Substitutions in a nanobody designed against a DUF4286 family protein

The starting design is a nanobody of 122 residues, modelled against a helical surface of a DUF4286 family protein from Cyclonatronum. All the structures described here are computed, and so is every verdict on whether a substitution strengthens, weakens or maintains binding. Residues are numbered sequentially along each chain, without an antibody numbering scheme.

Target sequence: MHLYVVSIHIQKAAESRWVAWMTETHIPEVLDTGLFHGCRMFRSELQHREGYTTYRMHYTLKSRQAFDTYEKVFAPALRNSAPPEFTGRFTAERDLLEMVEE

Starting nanobody sequence: QVQLQESGGGLVQAGGSLRLSCAASGNLDGILVTGWYRQAPGKEREFVASIASDGSTNYADSVKGRFTISRDNAKNTVYLQMNSLKPEDTAVYYCAVFKRDRSRGGRNVFYWGQGTQVTVSS

In silico complex, binder last:
């Protein structure tokens, strides 16, 4: 099983509107690609950046090959889909994890 | 806002070939990717092949070398040539369009066809 983790550091002033956009629009768009089983969204309690809140989206992939398809076919459009009001207000870090133990 | 009509499905012997067609109509502005998915009974829908607006193609590992996606822009039609068919290719094949839809606040939206059955007998 593979897990795609997207870590977002969002400015507190834009956080509420960003969370609404993520939950109502962006996460559903990613799931609609048919390459993931689902997503769980977490707010980090231990990692801080001054003036920011950290969220981690855990996307469960249908297969390792599904990540390659997502990255090549859909990610360019989806990573550039944030409304302009969020320009410069968040940063993103991405990782791909393989489950080694249940 | 986008209508997709698949055709070309049917029954074929293993090792045989079929060509699927997907004709698109309606508001075709902002198409990013057109492609094919398939769903076998009791399984999740899976990606098969895609062609981007710039002509680049992508294939699932299970079909590479056997399936070819192509596009006729004059007819707004995308094709899937399926060669060396195996019983494992049996599924309903769906055409899909992924586009940015400005009437929906600039969202990225999928449109789907009704599906066409492909059955590969051994």
């Amino acid at each position: 099983m593979h897990l795609y983790v997207v870590s977002i550091h969002i400015q507190k002033a834009a956080e509420s509107r960003w969370v609404a956009w993520m939950t109502e629009t962006h996460i559903p768009e990613v799931l609609d690609t048919g390459l993931f089983h689902g997503c769980r969204m977490f707010r980090s309690e231990l990692q801080h950046r001054e003036g920011y809140t950290t969220y981690r989206m855990h996307y469960t992939l249908k297969s390792r090959q599904a990540f390659d398809t997502y990255e090549k076919v859909f990610a360019p459009a989806l990573r550039n889909s944030a409304p302009p009001e969020f320009t410069g207000r968040f940063t993103a870090e991405r990782d791909l994890l393989e489950m080694v133990e249940e | 806002q986008v209508q997709l009509q698949e055709s070309g499905g049917g029954l074929v012997q293993a090792g045989g070939s079929l060509r699927l067609s997907c004709a698109a109509s309606g508001n075709l502005d902002g198409i990013l990717v057109t492609g094919w998915y398939r769903q076998a009974p009791g399984k999740e829908r899976e990606f098969v092949a895609s062609i981007a607006s710039d002509g680049s193609t992508n294939y699932a590992d299970s079909v590479k070398g056997r399936f070819t996606i192509s596009r006729d822009n004059a007819k707004n039609t995308v094709y899937l040539q399926m060669n060396s068919l195996k019983p494992e290719d049996t599924a309903v094949y769906y055409c899909a369009v992924f586009k940015r839809d400005r009437s929906r606040g600039g969202r990225n939206v999928f449109y789907w066809g009704q599906g066409t059955q492909v059955t590969v007998s051994s």

The nanobody uses its framework as well as its three complementarity-determining regions (CDRs). From CDR3, Phe98, Arg107, Asn108 and Phe110 cover the target's Thr25, Glu29, Asp32, Thr33, Phe74 and Leu78. Val33 of CDR1 and Asn58 of CDR2 meet the target's Val73. In the framework, Tyr37 hydrogen bonds to the backbone of target Thr33, Glu44 forms a salt bridge with target Lys62, and Phe47 and Asp61 rest on target Thr69 and Gln65, respectively. Each design below makes one substitution in the baseline, the best design up to that point.

The first design changes phenylalanine 110 to valine, replacing a CDR3 ring that lies across the target's Asp32, Thr33 and Phe74. It is a poorer predicted binder. Valine keeps only the Asp32 contact, and the framework's salt bridge to Lys62 is also lost. The side chain is probably too short to cover this patch.

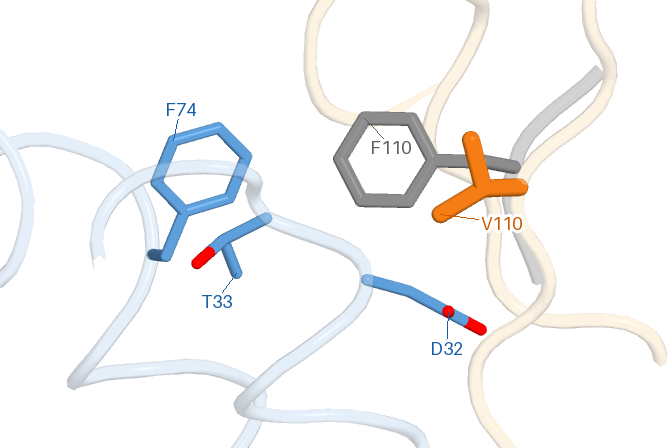
Phenylalanine 110 to valine beside target Asp32, Thr33 and Phe74, with the old side chain gray, the new one orange and target residues blue. Only one of the repeated predictions is pictured each time, with dashes for its possible hydrogen bonds; the text counts only contacts that most of the models share.

Phenylalanine 98, also in CDR3, packs against the target's Phe74 and Leu78. Changing it to serine gives a far poorer predicted binder, for which no reliable binding arrangement emerges. A small hydroxyl side chain presumably leaves these nonpolar residues uncovered.

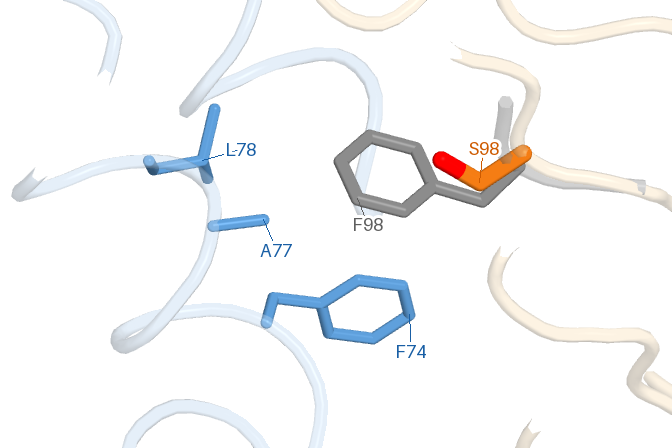
Phenylalanine 98 to serine, overlaid on the baseline's pose, with target Phe74, Ala77 and Leu78.

Phenylalanine 98 to leucine puts an aliphatic group in place of the same ring. This too is a much poorer predicted binder. Leucine touches target Phe74 but not Leu78, and the nanobody's Asn108 trades its side-chain hydrogen bond with Glu29 for one to the backbone of Ala77. Hydrophobicity alone appears insufficient without the reach and flat face of the ring.

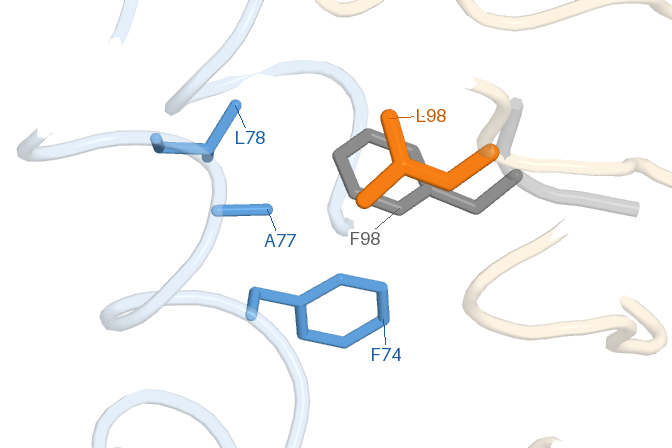
Phenylalanine 98 to leucine, with target Phe74, Ala77 and Leu78.

In CDR2, asparagine 58 packs only on the target's Val73. With asparagine 58 to tyrosine, the nanobody is a better predicted binder. The ring keeps Val73 and adds Thr69 and Lys72, along one face of a target helix. This broader packing seems to outweigh the loss of framework hydrogen bonds to target His37 and Lys62. The design becomes the baseline, and Tyr58 is carried forward.

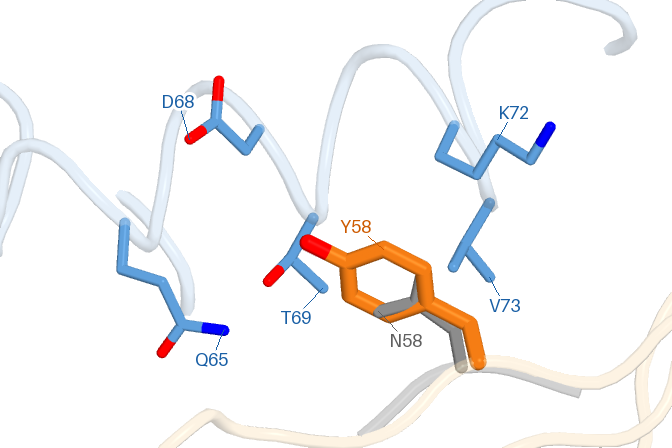
Asparagine 58 to tyrosine, with target Thr69, Lys72 and Val73.

Serine 50 of CDR2 only grazes the target's Val73. Substituting serine 50 to aspartate yields a far poorer predicted binder, and the complex cannot be modelled with confidence. A likely cause is that the carboxylate must give up water beside a nonpolar residue that offers nothing in return.

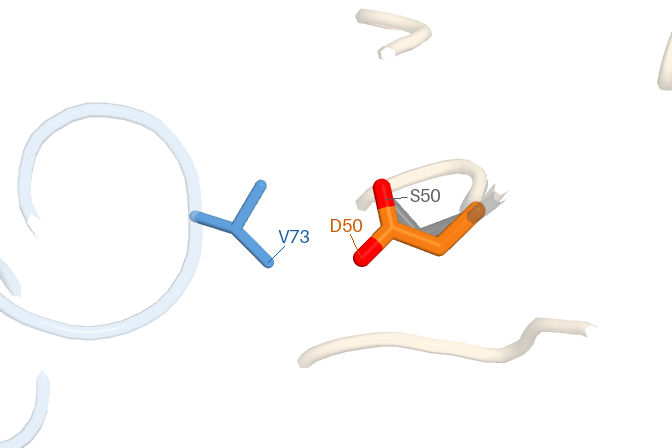
Serine 50 to aspartate, with target Val73.

Phenylalanine 110 to tyrosine adds a hydroxyl to the ring that covers target Asp32, Thr33 and Phe74. The result is a much poorer predicted binder with no dependable placement on the target. The hydroxyl may lack room or a hydrogen-bonding partner. A substitution that looks conservative can be costly where the fit is already close.

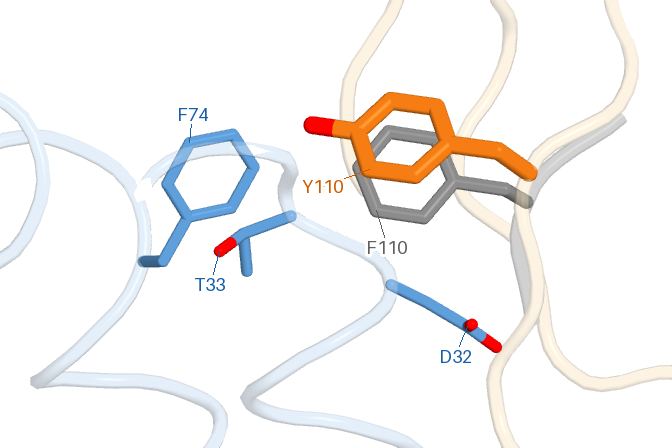
Phenylalanine 110 to tyrosine, with target Asp32, Thr33 and Phe74.

Tyrosine 58 to glutamine exchanges the ring spanning target Thr69, Lys72 and Val73 for a flexible amide. This design is a far poorer predicted binder. Glutamine holds Lys72 and Val73 but loses Thr69. Framework hydrogen bonds form with target His37, Lys62 and Gln65, while the nanobody's Asn108 loses its side-chain bond to Glu29. The new polar contacts apparently cannot replace the ring's packing.

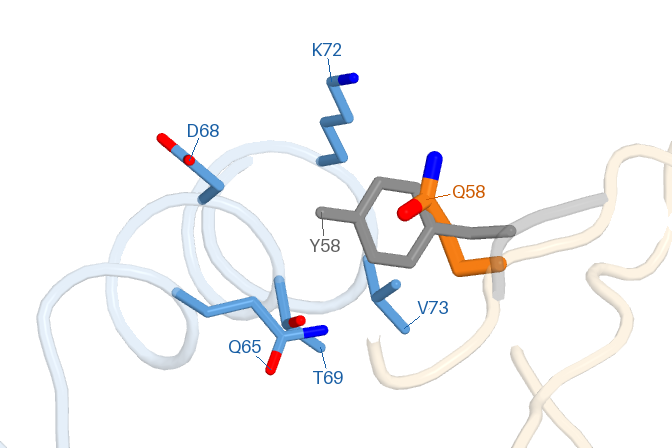
Tyrosine 58 to glutamine, with target Thr69, Lys72 and Val73.

Phenylalanine 110 to lysine brings a positive charge to the site bordered by target Asp32, Thr33 and Phe74. It makes a far poorer predicted binder, whose position on the target is uncertain. Although lysine could in principle pair with Asp32, the site seems to favor nonpolar coverage over charge complementarity.

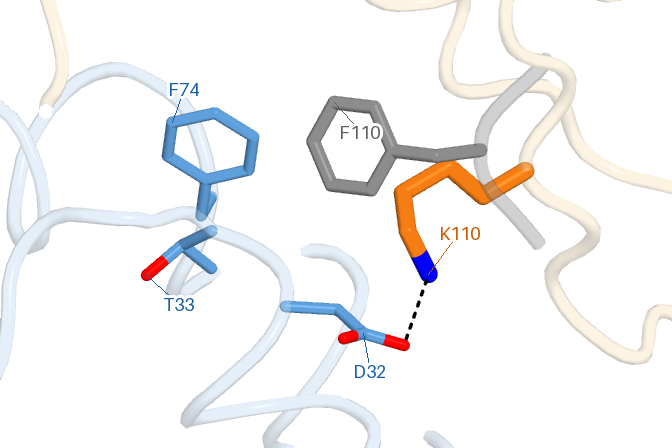
Phenylalanine 110 to lysine, with target Asp32, Thr33 and Phe74.

Another design changes phenylalanine 98 to lysine, removing the ring from target Phe74 and Leu78. It is a much poorer predicted binder, again without a trustworthy model of the complex. Lysine's methylene chain is probably too narrow to stand in for a ring, and its charge is costly to bury.

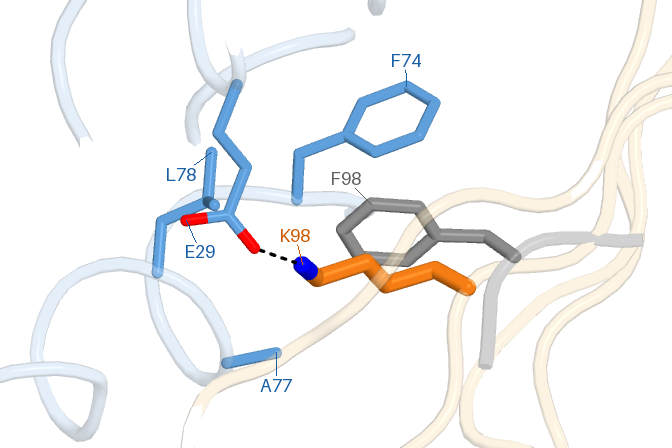
Phenylalanine 98 to lysine, with target Glu29, Phe74, Ala77 and Leu78.

Phenylalanine 98 to aspartate presents the opposite charge to the same Phe74 and Leu78. A far poorer predicted binder results, and no convincing pose is found. Taken with serine, leucine and lysine, this suggests that the position needs a large, flat, nonpolar surface.

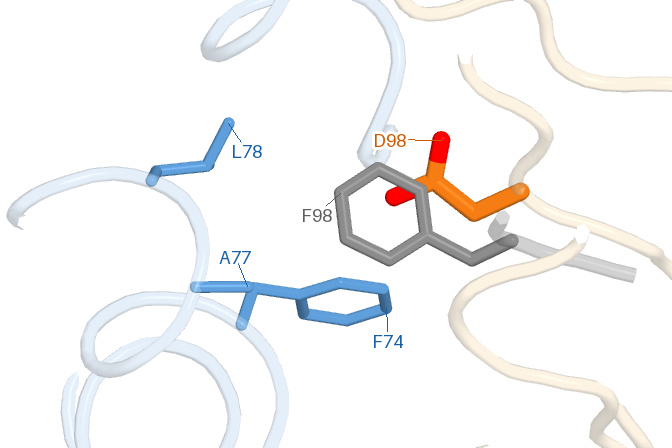
Phenylalanine 98 to aspartate, with target Phe74, Ala77 and Leu78.

Valine 33 of CDR1 packs on the target's Val73. Shortening it, valine 33 to alanine, produces a much poorer predicted binder. Alanine hardly reaches Val73, and added framework contacts with target Leu35, His37 and Lys62 do not compensate. Valine's methyl groups probably complete the nonpolar packing around Val73.

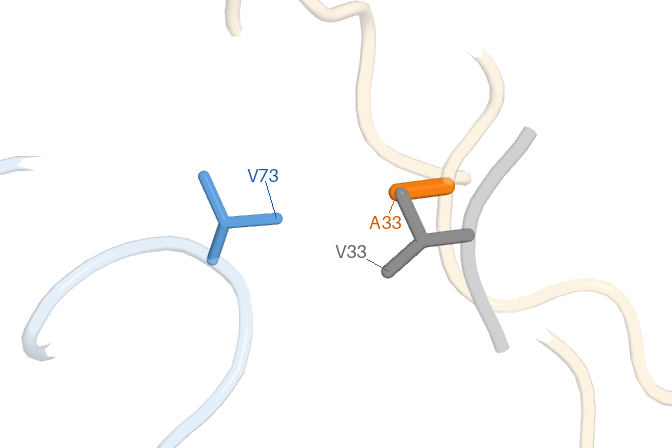
Valine 33 to alanine, with target Val73.

Tyrosine 58 to valine places a compact hydrophobic group where the ring meets target Thr69, Lys72 and Val73. The design is a far poorer predicted binder. As with glutamine, Lys72 and Val73 remain in contact and Thr69 does not, which suggests that covering the length of this patch matters more than being nonpolar.

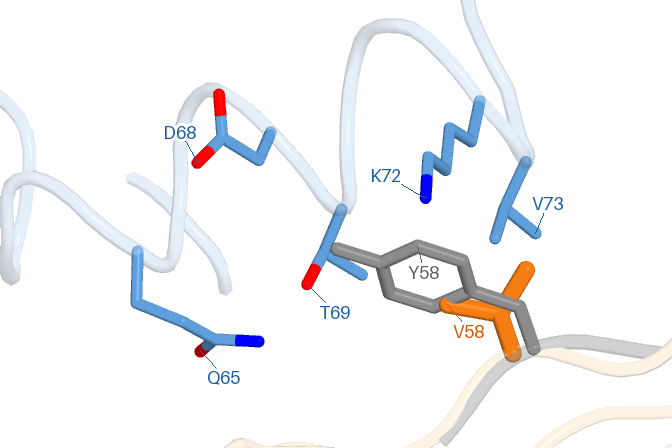
Tyrosine 58 to valine, with target Thr69, Lys72 and Val73.

Tyrosine 58 to threonine offers those target residues a side chain shaped like valine but bearing a hydroxyl. It is a poorer predicted binder, though by less than the valine design. Threonine also misses Thr69, but it packs on Lys72 and Val73 and hydrogen bonds to Lys72, as does the backbone of the nanobody's Thr57. These bonds may recover part of what the ring supplied, although contacts shift elsewhere too.

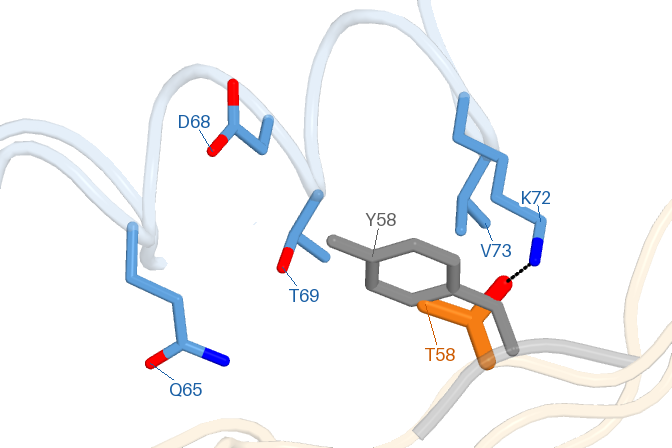
Tyrosine 58 to threonine, with target Thr69, Lys72 and Val73.

Arginine 107 of CDR3 rests on the target's Thr25. Arginine 107 to leucine gives a much poorer predicted binder. Leucine merely brushes Thr25 and Glu29, and framework hydrogen bonds gained elsewhere do not make up the difference. Arginine's length may matter, as may its charge near the target's Glu24 and Glu29, although the baseline shows no salt bridge there.

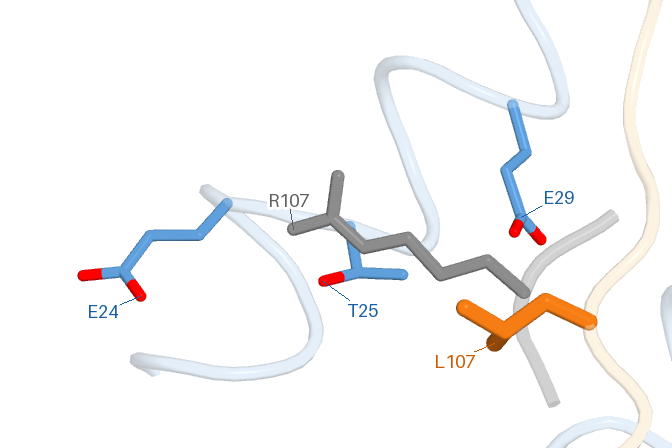
Arginine 107 to leucine, with target Glu24, Thr25 and Glu29.

The neighboring asparagine 108 hydrogen bonds to target Glu29 through both backbone and side chain, and packs on Leu78. Changing asparagine 108 to leucine makes a better predicted binder. The backbone bond survives, and leucine packs on Glu29, Ala77 and Leu78. Nonpolar contact here seems to be worth more than the amide's hydrogen bond, for which water competes. This design, carrying Tyr58 and Leu108, becomes the baseline.

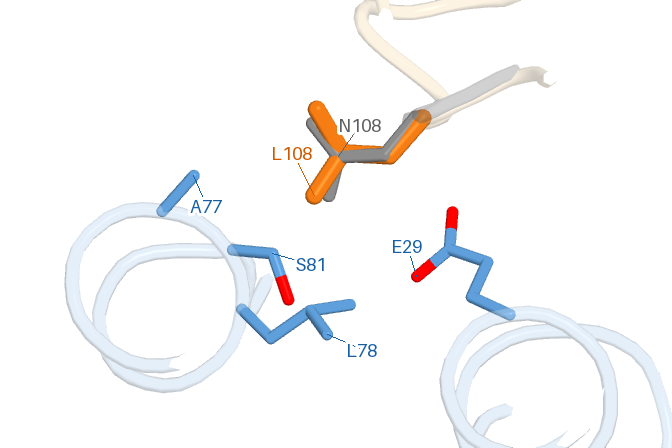
Asparagine 108 to leucine, with target Glu29, Ala77 and Leu78.

Serine 50 to proline returns to the CDR2 residue that lightly touches target Val73. It is a far poorer predicted binder. Proline does pack on Val73, and other contacts appear, but the nanobody's Tyr58 loses target Thr69. Proline's rigid ring and missing backbone amide hydrogen may distort the strand. With the aspartate result, this suggests a position suited to a small, neutral residue that leaves the backbone undisturbed.

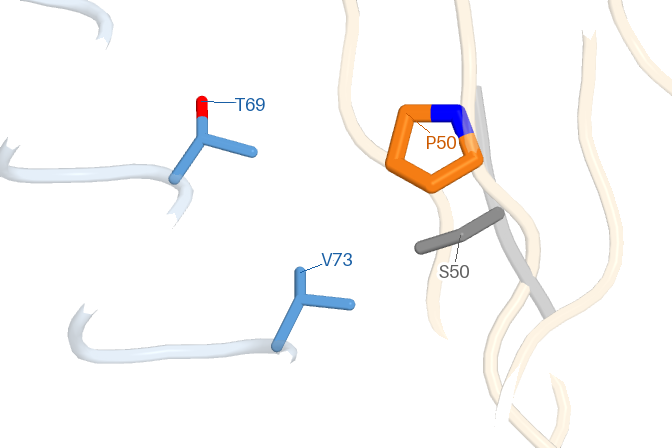
Serine 50 to proline, with target Thr69 and Val73.

Valine 33 to glutamate replaces the CDR1 side chain lying on target Val73 with a longer, acidic one. The nanobody becomes a much poorer predicted binder and has no well-defined pose. As at position 50, a charge beside Val73 is probably hard to accommodate, and like alanine, glutamate lacks valine's branched nonpolar surface.

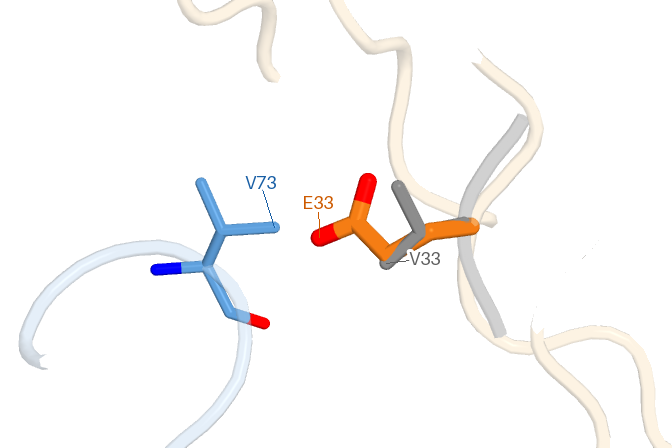
Valine 33 to glutamate, with target Val73.

Leucine 108 to tryptophan enlarges the side chain that packs on target Glu29, Ala77 and Leu78. This is a far poorer predicted binder. Tryptophan touches the same residues and keeps the backbone hydrogen bond to Glu29, so the contacts do not explain the loss. The indole may simply be too bulky to fit well.

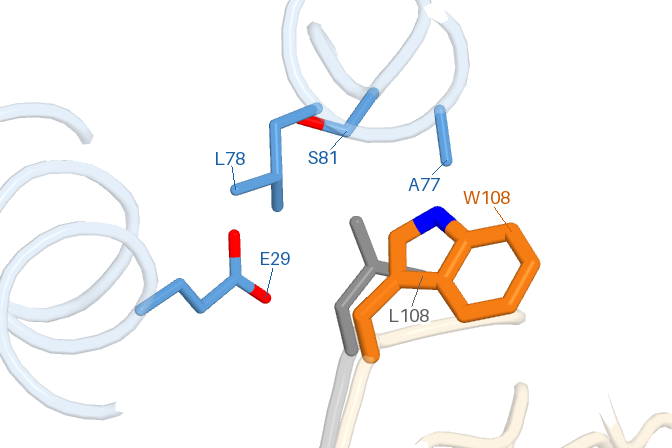
Leucine 108 to tryptophan, with target Glu29, Ala77 and Leu78.

The best design overall combines asparagine 58 to tyrosine with asparagine 108 to leucine. It is a far better predicted binder than the starting design, and its interface is modelled with confidence.

Final nanobody sequence: QVQLQESGGGLVQAGGSLRLSCAASGNLDGILVTGWYRQAPGKEREFVASIASDGSTYYADSVKGRFTISRDNAKNTVYLQMNSLKPEDTAVYYCAVFKRDRSRGGRLVFYWGQGTQVTVSS

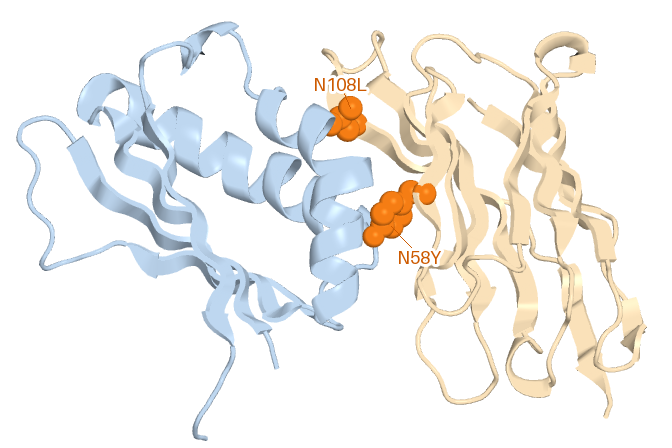
The whole final complex, with the target pale blue, the nanobody pale orange and the substituted side chains Tyr58 and Leu108 as orange spheres.

For this target, the predictions favor closely fitted nonpolar side chains around its Val73, Phe74 and Leu78. On the nanobody, that means phenylalanine at 98 against Phe74 and Leu78, phenylalanine at 110 across Asp32, Thr33 and Phe74, and valine at 33 on Val73. Position 58 does best with tyrosine, which spans Thr69, Lys72 and Val73. Position 108 suits a medium-sized hydrophobic residue, leucine, with its backbone bonded to Glu29. Arginine is preferred to leucine at 107, and serine to aspartate or proline at 50. Framework residues Tyr37, Glu44, Phe47 and Asp61 complete the interface, but their importance is untested.

The predictions disfavor charges at nanobody positions 33, 50, 98 and 110, and smaller side chains at 33, 58, 98 and 110. They also disfavor proline at 50 and added bulk where the fit is already good, whether a hydroxyl at 110 or an indole at 108. In these models, well-shaped packing generally counts for more than additional hydrogen bonds.